Student: The target is a Eubacteriales member of the WXG100 family, proteins of about 100 residues with a WXG motif.

Target sequence: MADIVYRFEEMKTAAAQIEDIAARYKAASETFQKDFADAASGWEGASKDKLSAFVQGPVNEYMGTTVPGIVTALAELIKANAEQMEKADQQIADNIPSQL

Starting nanobody: EVQLLESGGGEVQPGGSLRLSCAASGFKFSDSAMSWYRQAPGKQREWVSVIYSKGDTEYAESVKGRFTISRDNAKNTLYLQMSSLRAEDTAVYYCAKFSYSGGGSDRVYWGQGTLVTVKP

In silico complex, binder last:
Amino acid sequence: MADIVYRFEEMKTAAAQIEDIAARYKAASETFQKDFADAASGWEGASKDKLSAFVQGPVNEYMGTTVPGIVTALAELIKANAEQMEKADQQIADNIPSQL
Amino acid sequence: EVQLLESGGGEVQPGGSLRLSCAASGFKFSDSAMSWYRQAPGKQREWVSVIYSKGDTEYAESVKGRFTISRDNAKNTLYLQMSSLRAEDTAVYYCAKFSYSGGGSDRVYWGQGTLVTVKP
Repeated sequence: MADIVYRFEEMKTAAAQIEDIAARYKAASETFQKDFADAASGWEGASKDKLSAFVQGPVNEYMGTTVPGIVTALAELIKANAEQMEKADQQIADNIPSQL
Repeated sequence: EVQLLESGGGEVQPGGSLRLSCAASGFKFSDSAMSWYRQAPGKQREWVSVIYSKGDTEYAESVKGRFTISRDNAKNTLYLQMSSLRAEDTAVYYCAKFSYSGGGSDRVYWGQGTLVTVKP
């Protein structure tokens, strides 16, 4: 019984760590976009315009939304599974008599 | 349901200080990374800071050394202590929680925002 409770908490801790990884990735994406914009501010020409559109559009969407979203969904799935297992265990325990 | 409610905004003079709060509910706050964003009139929303579930923090370069993000897990509350405020800090400030919404690109929960105005 103690191992089962410990397993739920370990799963929830792992989910929190994975959610933090998604948040670190998003923060890195925000920093990259700012640094790119700063670096490109002195650059002129058709190649700068095209690269800026690609970096600020598709790259920003992929790094800043898609990847962090997938990682976050994994964390939420792990947490939901741990919570469901914990509820089921408590329901079983509630039905075990403590007196004769 | 995830709910985020910001407060503490107001008018302040340059060099002044404010403390913003974000009351959170509908999720296990202590397990979540929490962020602040801001949006000035006519500009895109910009990232300000993040605090992770382990308590470590990161800041946008424009606010490093002036802003401090913190959390109180017992109160489910996120804070942003702002000091040495400048005119460019005038914006609506939003707290944010990253989450999966299923089938879409909307993976961030936002509060309604609190206005900070830095006036001469």

Every structure and binding outcome here comes from prediction, not measurement.

Numbering each chain sequentially, the first candidate changes the binder by A33E/E58R. If built, would it beat the starting design at binding?

Tutor: Probably not; it is predicted to fall far short. Binder Ala33 in CDR1 grazes target Asp20 and Ala23, while Glu58 in CDR2 grazes target Arg24 and Ala27. The candidate has no reliable bound structure. Each change brings like charges together, so repulsion is a plausible cause.

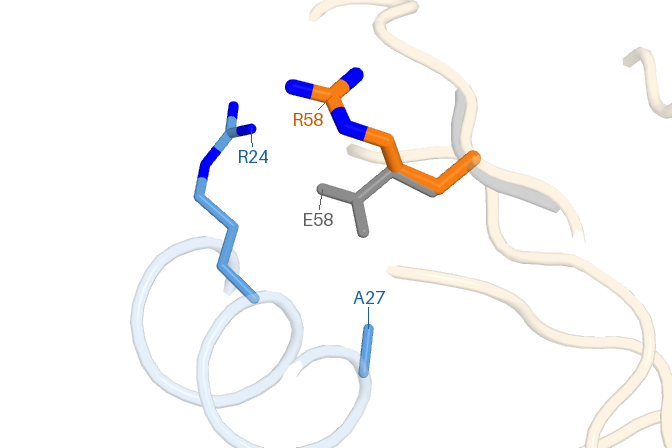
E58R laid onto the earlier design's pose near target Arg24 and Ala27, with the old side chain gray, the new one orange and target residues blue. Only one of the repeated predictions is pictured each time, with dashes for its possible hydrogen bonds; the text goes by what most predictions agree on, which may be fewer bonds.

Student: Is Y52H/D56I an upgrade over the starting design?

Tutor: No, it's a large predicted downgrade. In CDR2, Tyr52 lies against target Asp20, Ala23 and Arg24, and binder Asp56 forms a salt bridge with that arginine. Histidine is smaller and isoleucine uncharged, which may explain why the candidate cannot be placed with confidence.

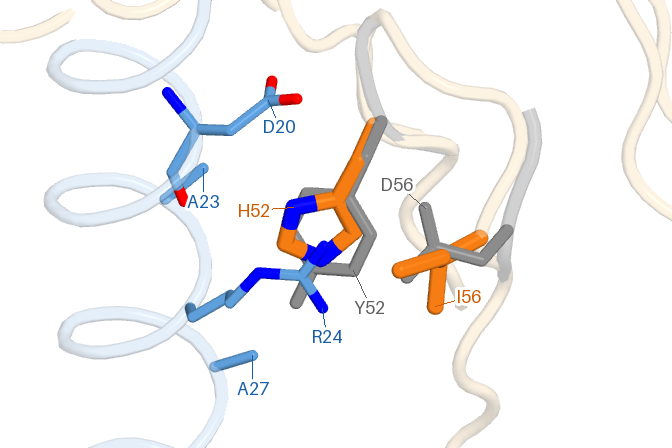
Y52H/D56I laid onto the earlier pose, with target Asp20, Ala23, Arg24 and Ala27.

Student: What is the expected binding outcome of S32D/R107Q?

Tutor: Probably much diminished binding. Ser32 in CDR1 brushes target Glu19, and Arg107 in CDR3 brushes target Thr65, Thr66 and Gly69. No convincing complex emerges afterward. Such light contacts explain little, though the new aspartate may repel Glu19.

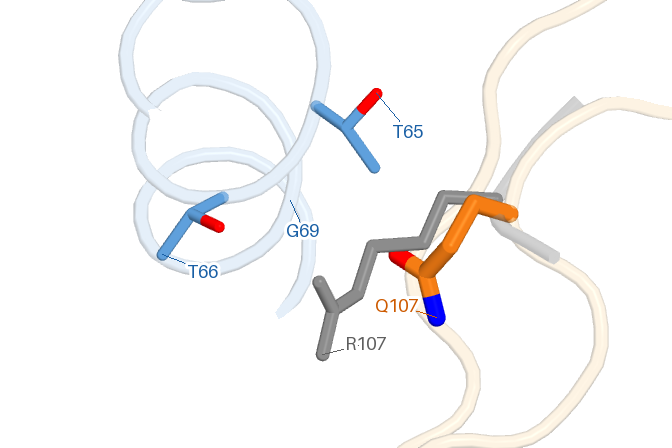
R107Q laid onto the earlier pose, with target Thr65, Thr66 and Gly69.

Student: Is S99A/V108Q an improvement over the starting design?

Tutor: Yes, a predicted improvement, and it becomes the current lead. In CDR3, Ser99 hydrogen-bonds to target Glu76, whereas Ala99 only skims target Thr72. Binder position 108 lightly touches target Lys26 as either valine or glutamine. The contacts don't explain the gain.

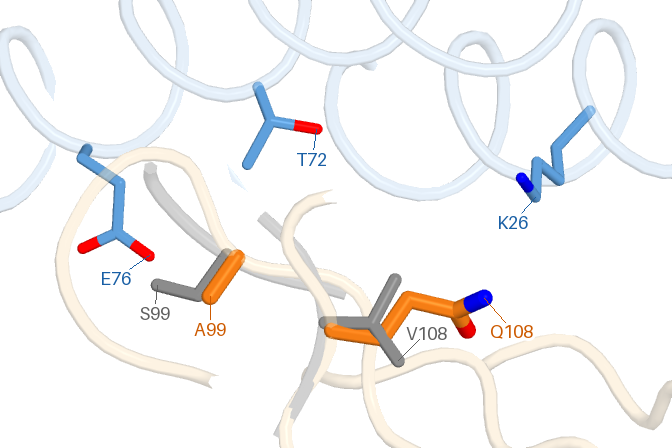
S99A/V108Q with target Lys26, Thr72 and Glu76.

Student: Assuming K54S/Y100L were built, would it beat the current lead?

Tutor: Most likely, yes, by the prediction, so both changes carry forward. In CDR2, Lys54 only grazes target Gln17 and Asp20, while Ser54 makes a backbone hydrogen bond to Asp20. In CDR3, Tyr100 rests on target Thr72 and Ala73, and Leu100 shifts to Gly69 and Thr72. Binder Glu58 also gains a salt bridge to target Arg24, while binder Asp31 leaves target Ala16. Either change could be responsible.

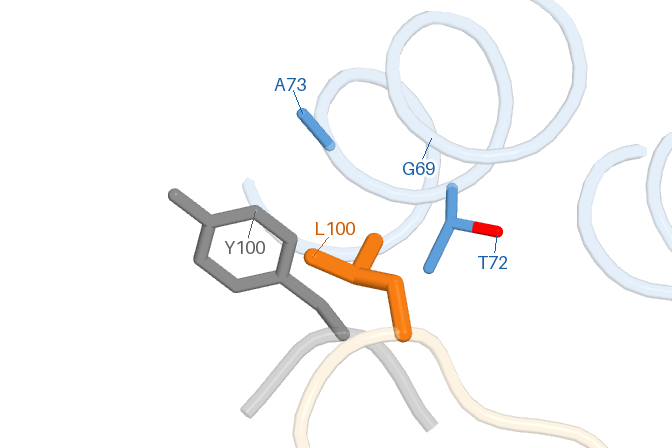
Y100L, with the old binder laid onto the new pose, near target Gly69, Thr72 and Ala73.

Student: Is Y52Q/F98Y an upgrade over the current lead?

Tutor: No, it's a steep predicted downgrade, with no dependable pose. Glutamine removes the ring covering target Asp20, Ala23 and Arg24. Phe98 in CDR3 nestles against target Ala22, Ala23, Lys26 and Pro68, where a largely nonpolar surface may suit tyrosine's hydroxyl poorly.

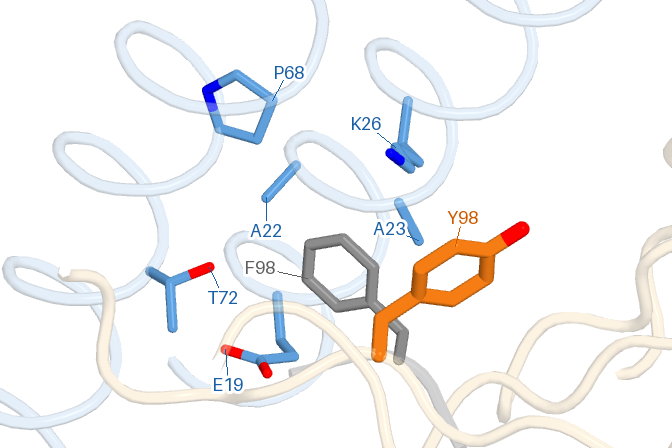
F98Y laid onto the earlier pose, near target Ala22, Ala23, Lys26 and Pro68.

Student: What is the expected binding outcome of A99S/L100V?

Tutor: Probably improved binding, making this the current lead. Binder position 99 returns to serine, with no stable contact before or after. Binder Val100 sits on target Thr72 and Ala73, where leucine meets Gly69 and Thr72, and binder Asp31 regains target Ala16. Compact valine may fit this helix better, though its effect isn't isolated.

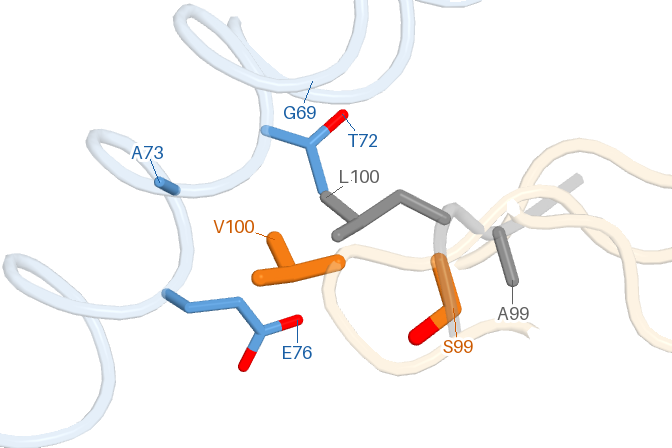
A99S/L100V with target Gly69, Thr72, Ala73 and Glu76.

Student: Is S32W/Y52W an improvement over the current lead?

Tutor: No, it's predicted to be a long step backward. Binder Ser32 sits at the edge of target Glu19, and binder Tyr52 already fits against target Asp20, Ala23 and Arg24. With tryptophans there, the binding arrangement becomes uncertain, perhaps through crowding.

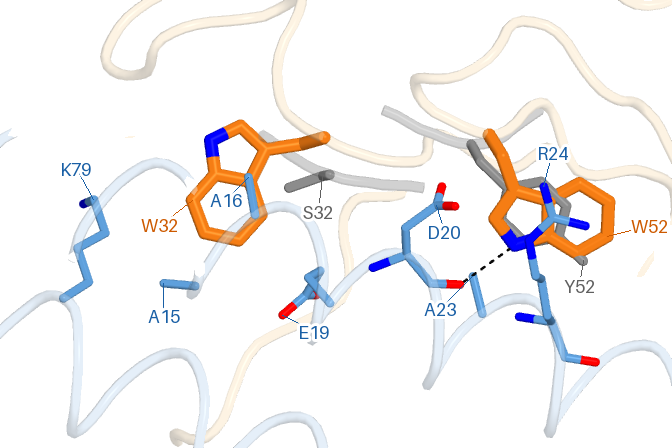
S32W/Y52W near target Glu19, Asp20, Ala23 and Arg24.

Student: If S54K/F98I were built, would it beat the current lead?

Tutor: Probably not; they're predicted to be about even, so the lead stays. Binder Lys54 gives up the backbone hydrogen bond to target Asp20, and binder Glu58 loses its bridge to target Arg24. Binder Phe98, now against target Lys26, Thr65, Pro68 and Gly69, becomes an isoleucine against Ala22 and Lys26. The changes could be neutral or could offset each other.

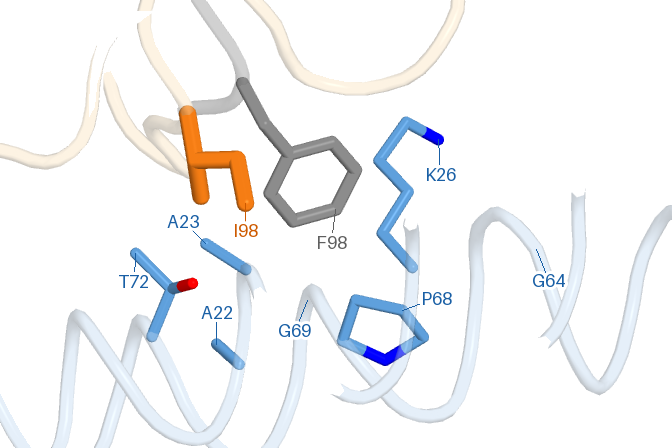
F98I near target Ala22, Lys26, Pro68 and Gly69.

Student: Is Y52F/S105R an upgrade for binding?

Tutor: No, it's a predicted downgrade. Binder Phe52 keeps tyrosine's contacts with target Asp20, Ala23 and Arg24. In CDR3, Ser105 skims target Thr65, but Arg105 finds no lasting partner, and binder Asp31 slips off target Ala16. Tyrosine's hydroxyl may suit its charged surroundings, but the contacts don't settle which change hurts.

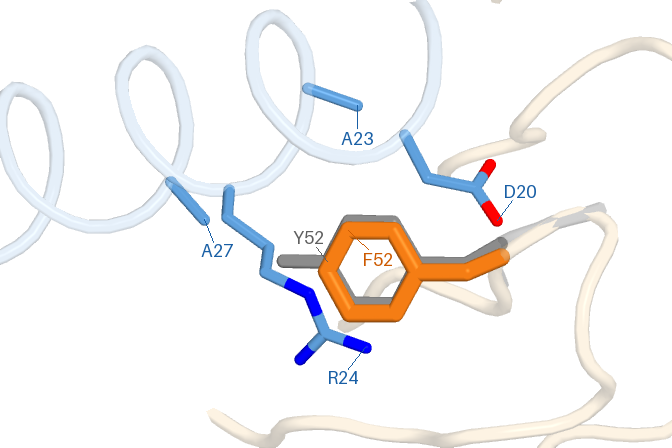
Y52F with target Asp20, Ala23, Arg24 and Ala27.

Student: What outcome is expected for D106V/Q108W?

Tutor: Probably greatly diminished binding. In CDR3, Asp106 lightly touches target Lys26 and Thr65, and binder Gln108 now leans on that lysine. The candidate finds no trustworthy pose. Replacing acidic and polar groups with hydrophobic ones may leave the lysine's charge poorly accommodated.

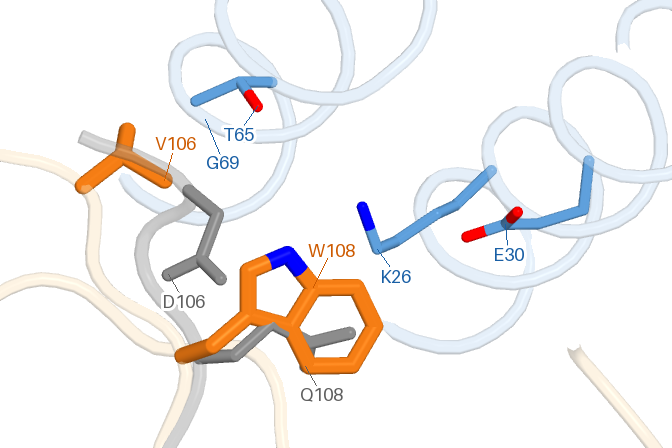
D106V/Q108W laid onto the earlier pose, with target Lys26, Glu30, Thr65 and Gly69.

Student: Is Y52T/F98Y an improvement over the current lead?

Tutor: No, it's a major predicted step backward, and its placement is unresolved. Threonine is probably too short to replace the ring over target Asp20, Ala23 and Arg24. Binder Phe98, beside target Lys26, Thr65, Pro68 and Gly69, again gains a hydroxyl alongside a Tyr52 replacement, so its own effect remains unknown.

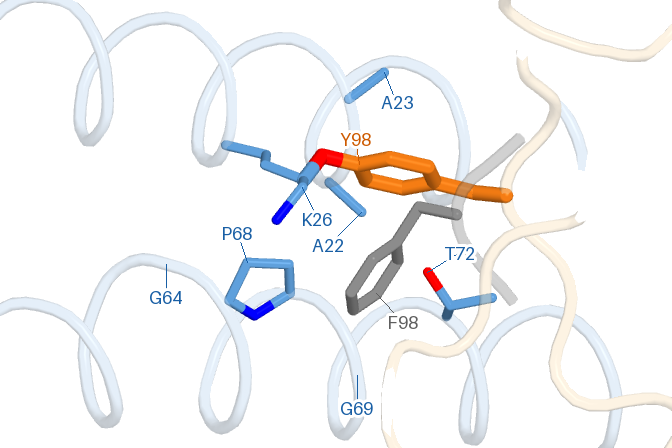
F98Y near target Ala22, Lys26, Pro68 and Gly69.

Student: Assuming E58D/F98L were built, would it beat the current lead?

Tutor: Most likely, yes; it is predicted to bind better and takes the lead. Binder Asp58 loses glutamate's salt bridge to target Arg24 and has no steady contact. Binder Leu98 keeps target Lys26 but trades Thr65, Pro68 and Gly69 for Ala22 and Ala23. Leucine may fit those alanines well, although the paired changes share the credit.

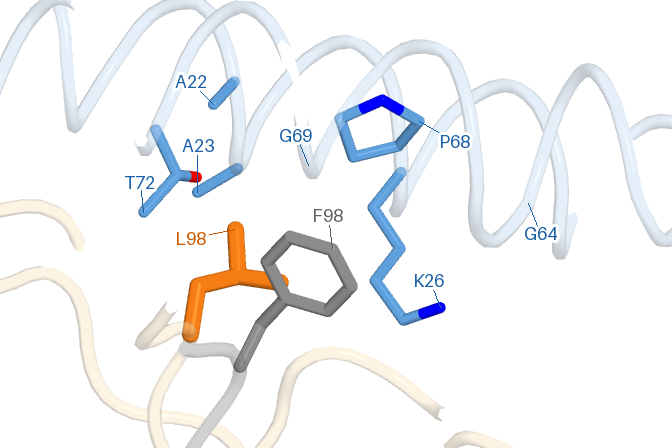
F98L near target Ala22, Ala23, Lys26 and Pro68.

Student: Is D56E/L98W an upgrade over the current lead?

Tutor: No, it's a severe predicted downgrade. Binder Glu56 preserves the bridge to target Arg24. Binder Trp98 leaves the alanines, spreads over target Lys26, Thr65, Pro68, Gly69 and Thr72, and hydrogen-bonds to Thr72. However, the lead's salt bridge from binder Lys97 to target Glu19 disappears, as does its hydrogen bond from binder Ser99 to target Glu76. The bulky ring may displace CDR3 despite its broader contact.

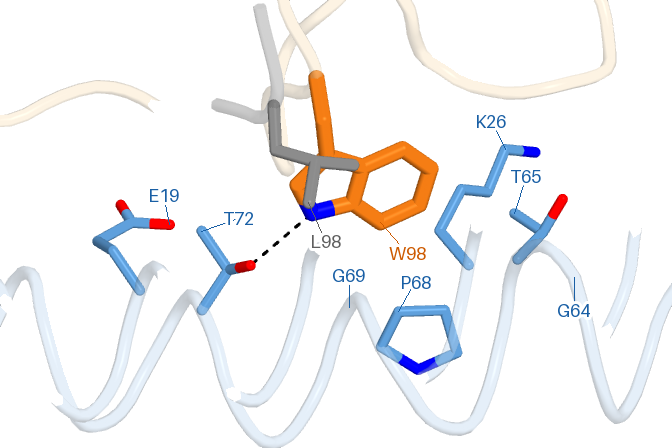
L98W near target Glu19, Lys26, Thr65, Pro68, Gly69 and Thr72.

Student: What is the expected binding outcome of Y52D/L98H?

Tutor: Probably far weaker binding, with no credible complex predicted. Aspartate replaces the binder's ring with a negative charge beside target Asp20. Histidine brings polarity where leucine meets target Ala22, Ala23 and Lys26. Either could be damaging.

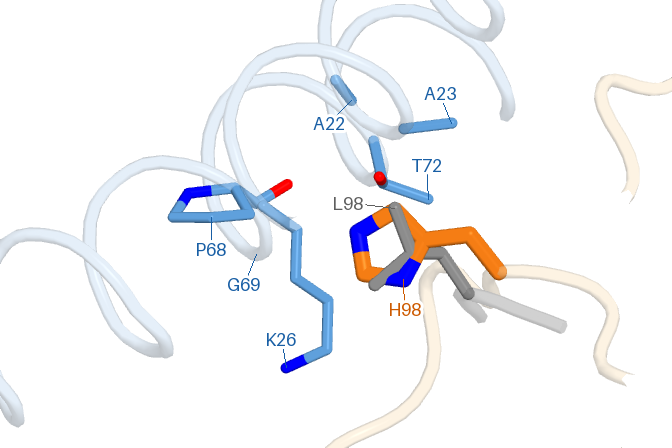
L98H near target Ala22, Ala23 and Lys26.

Student: Is D31R/Y52R an improvement over the current lead?

Tutor: No, the prediction is a big step backward. Asp31 in CDR1 rests on target Ala16, and binder Tyr52 on target Asp20, Ala23 and Arg24. With arginines there, no clear pose forms. Binder Arg52 might attract Asp20, but it lacks the ring and could repel Arg24.

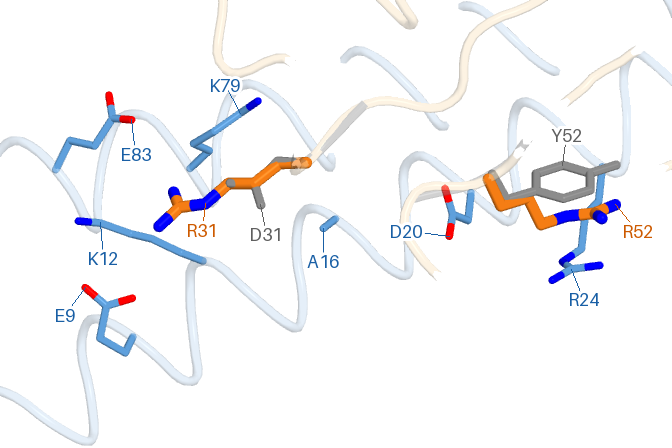
D31R/Y52R laid onto the earlier pose, near target Ala16, Asp20 and Arg24.

Student: Which design is best overall?

Tutor: The one carrying K54S/E58D/F98L/Y100V/V108Q. It has a confidently modelled interface and is predicted to bind far better than the start.

Final sequence: EVQLLESGGGEVQPGGSLRLSCAASGFKFSDSAMSWYRQAPGKQREWVSVIYSSGDTDYAESVKGRFTISRDNAKNTLYLQMSSLRAEDTAVYYCAKLSVSGGGSDRQYWGQGTLVTVKP

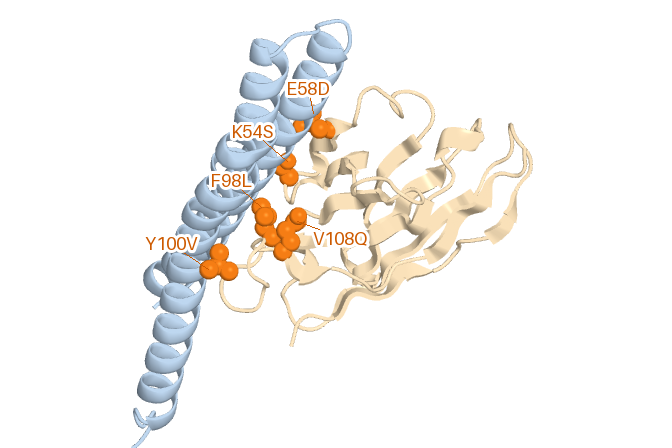
The final complex, with the target pale blue, the binder pale orange and side chains that differ from the start as orange spheres.

Student: What does this target want from a binder?

Tutor: The predictions favor close packing on its helices, bordered by polar partners. In CDR2, that means Tyr52 over target Asp20, Ala23 and Arg24, with binder Ser53 and Ser54 hydrogen-bonding to Asp20 and binder Asp56 pairing with Arg24. Every candidate replacing Tyr52 fares worse, though each carries another change too.

In CDR3, they favor modest aliphatic side chains: Leu98 on target Ala22, Ala23 and Lys26, and Val100 on target Gly69, Thr72 and Ala73. Around these, binder Lys97 pairs with target Glu19, binder Ser99 and the Val100 backbone bond to target Glu76, and binder Arg107 and Gln108 rest on target Thr65 and Lys26, respectively. Binder Asp31 meets target Ala16. Framework Tyr37 bonds to target Glu30 and framework Trp47 covers target Ala27 and Glu30, though neither is varied.

With the caution that all changes come in pairs, the predictions argue against replacing binder Tyr52, putting tryptophan or polar rings at 98, making 106 and 108 hydrophobic together, or placing like charges beside target Glu19, Asp20 and Arg24.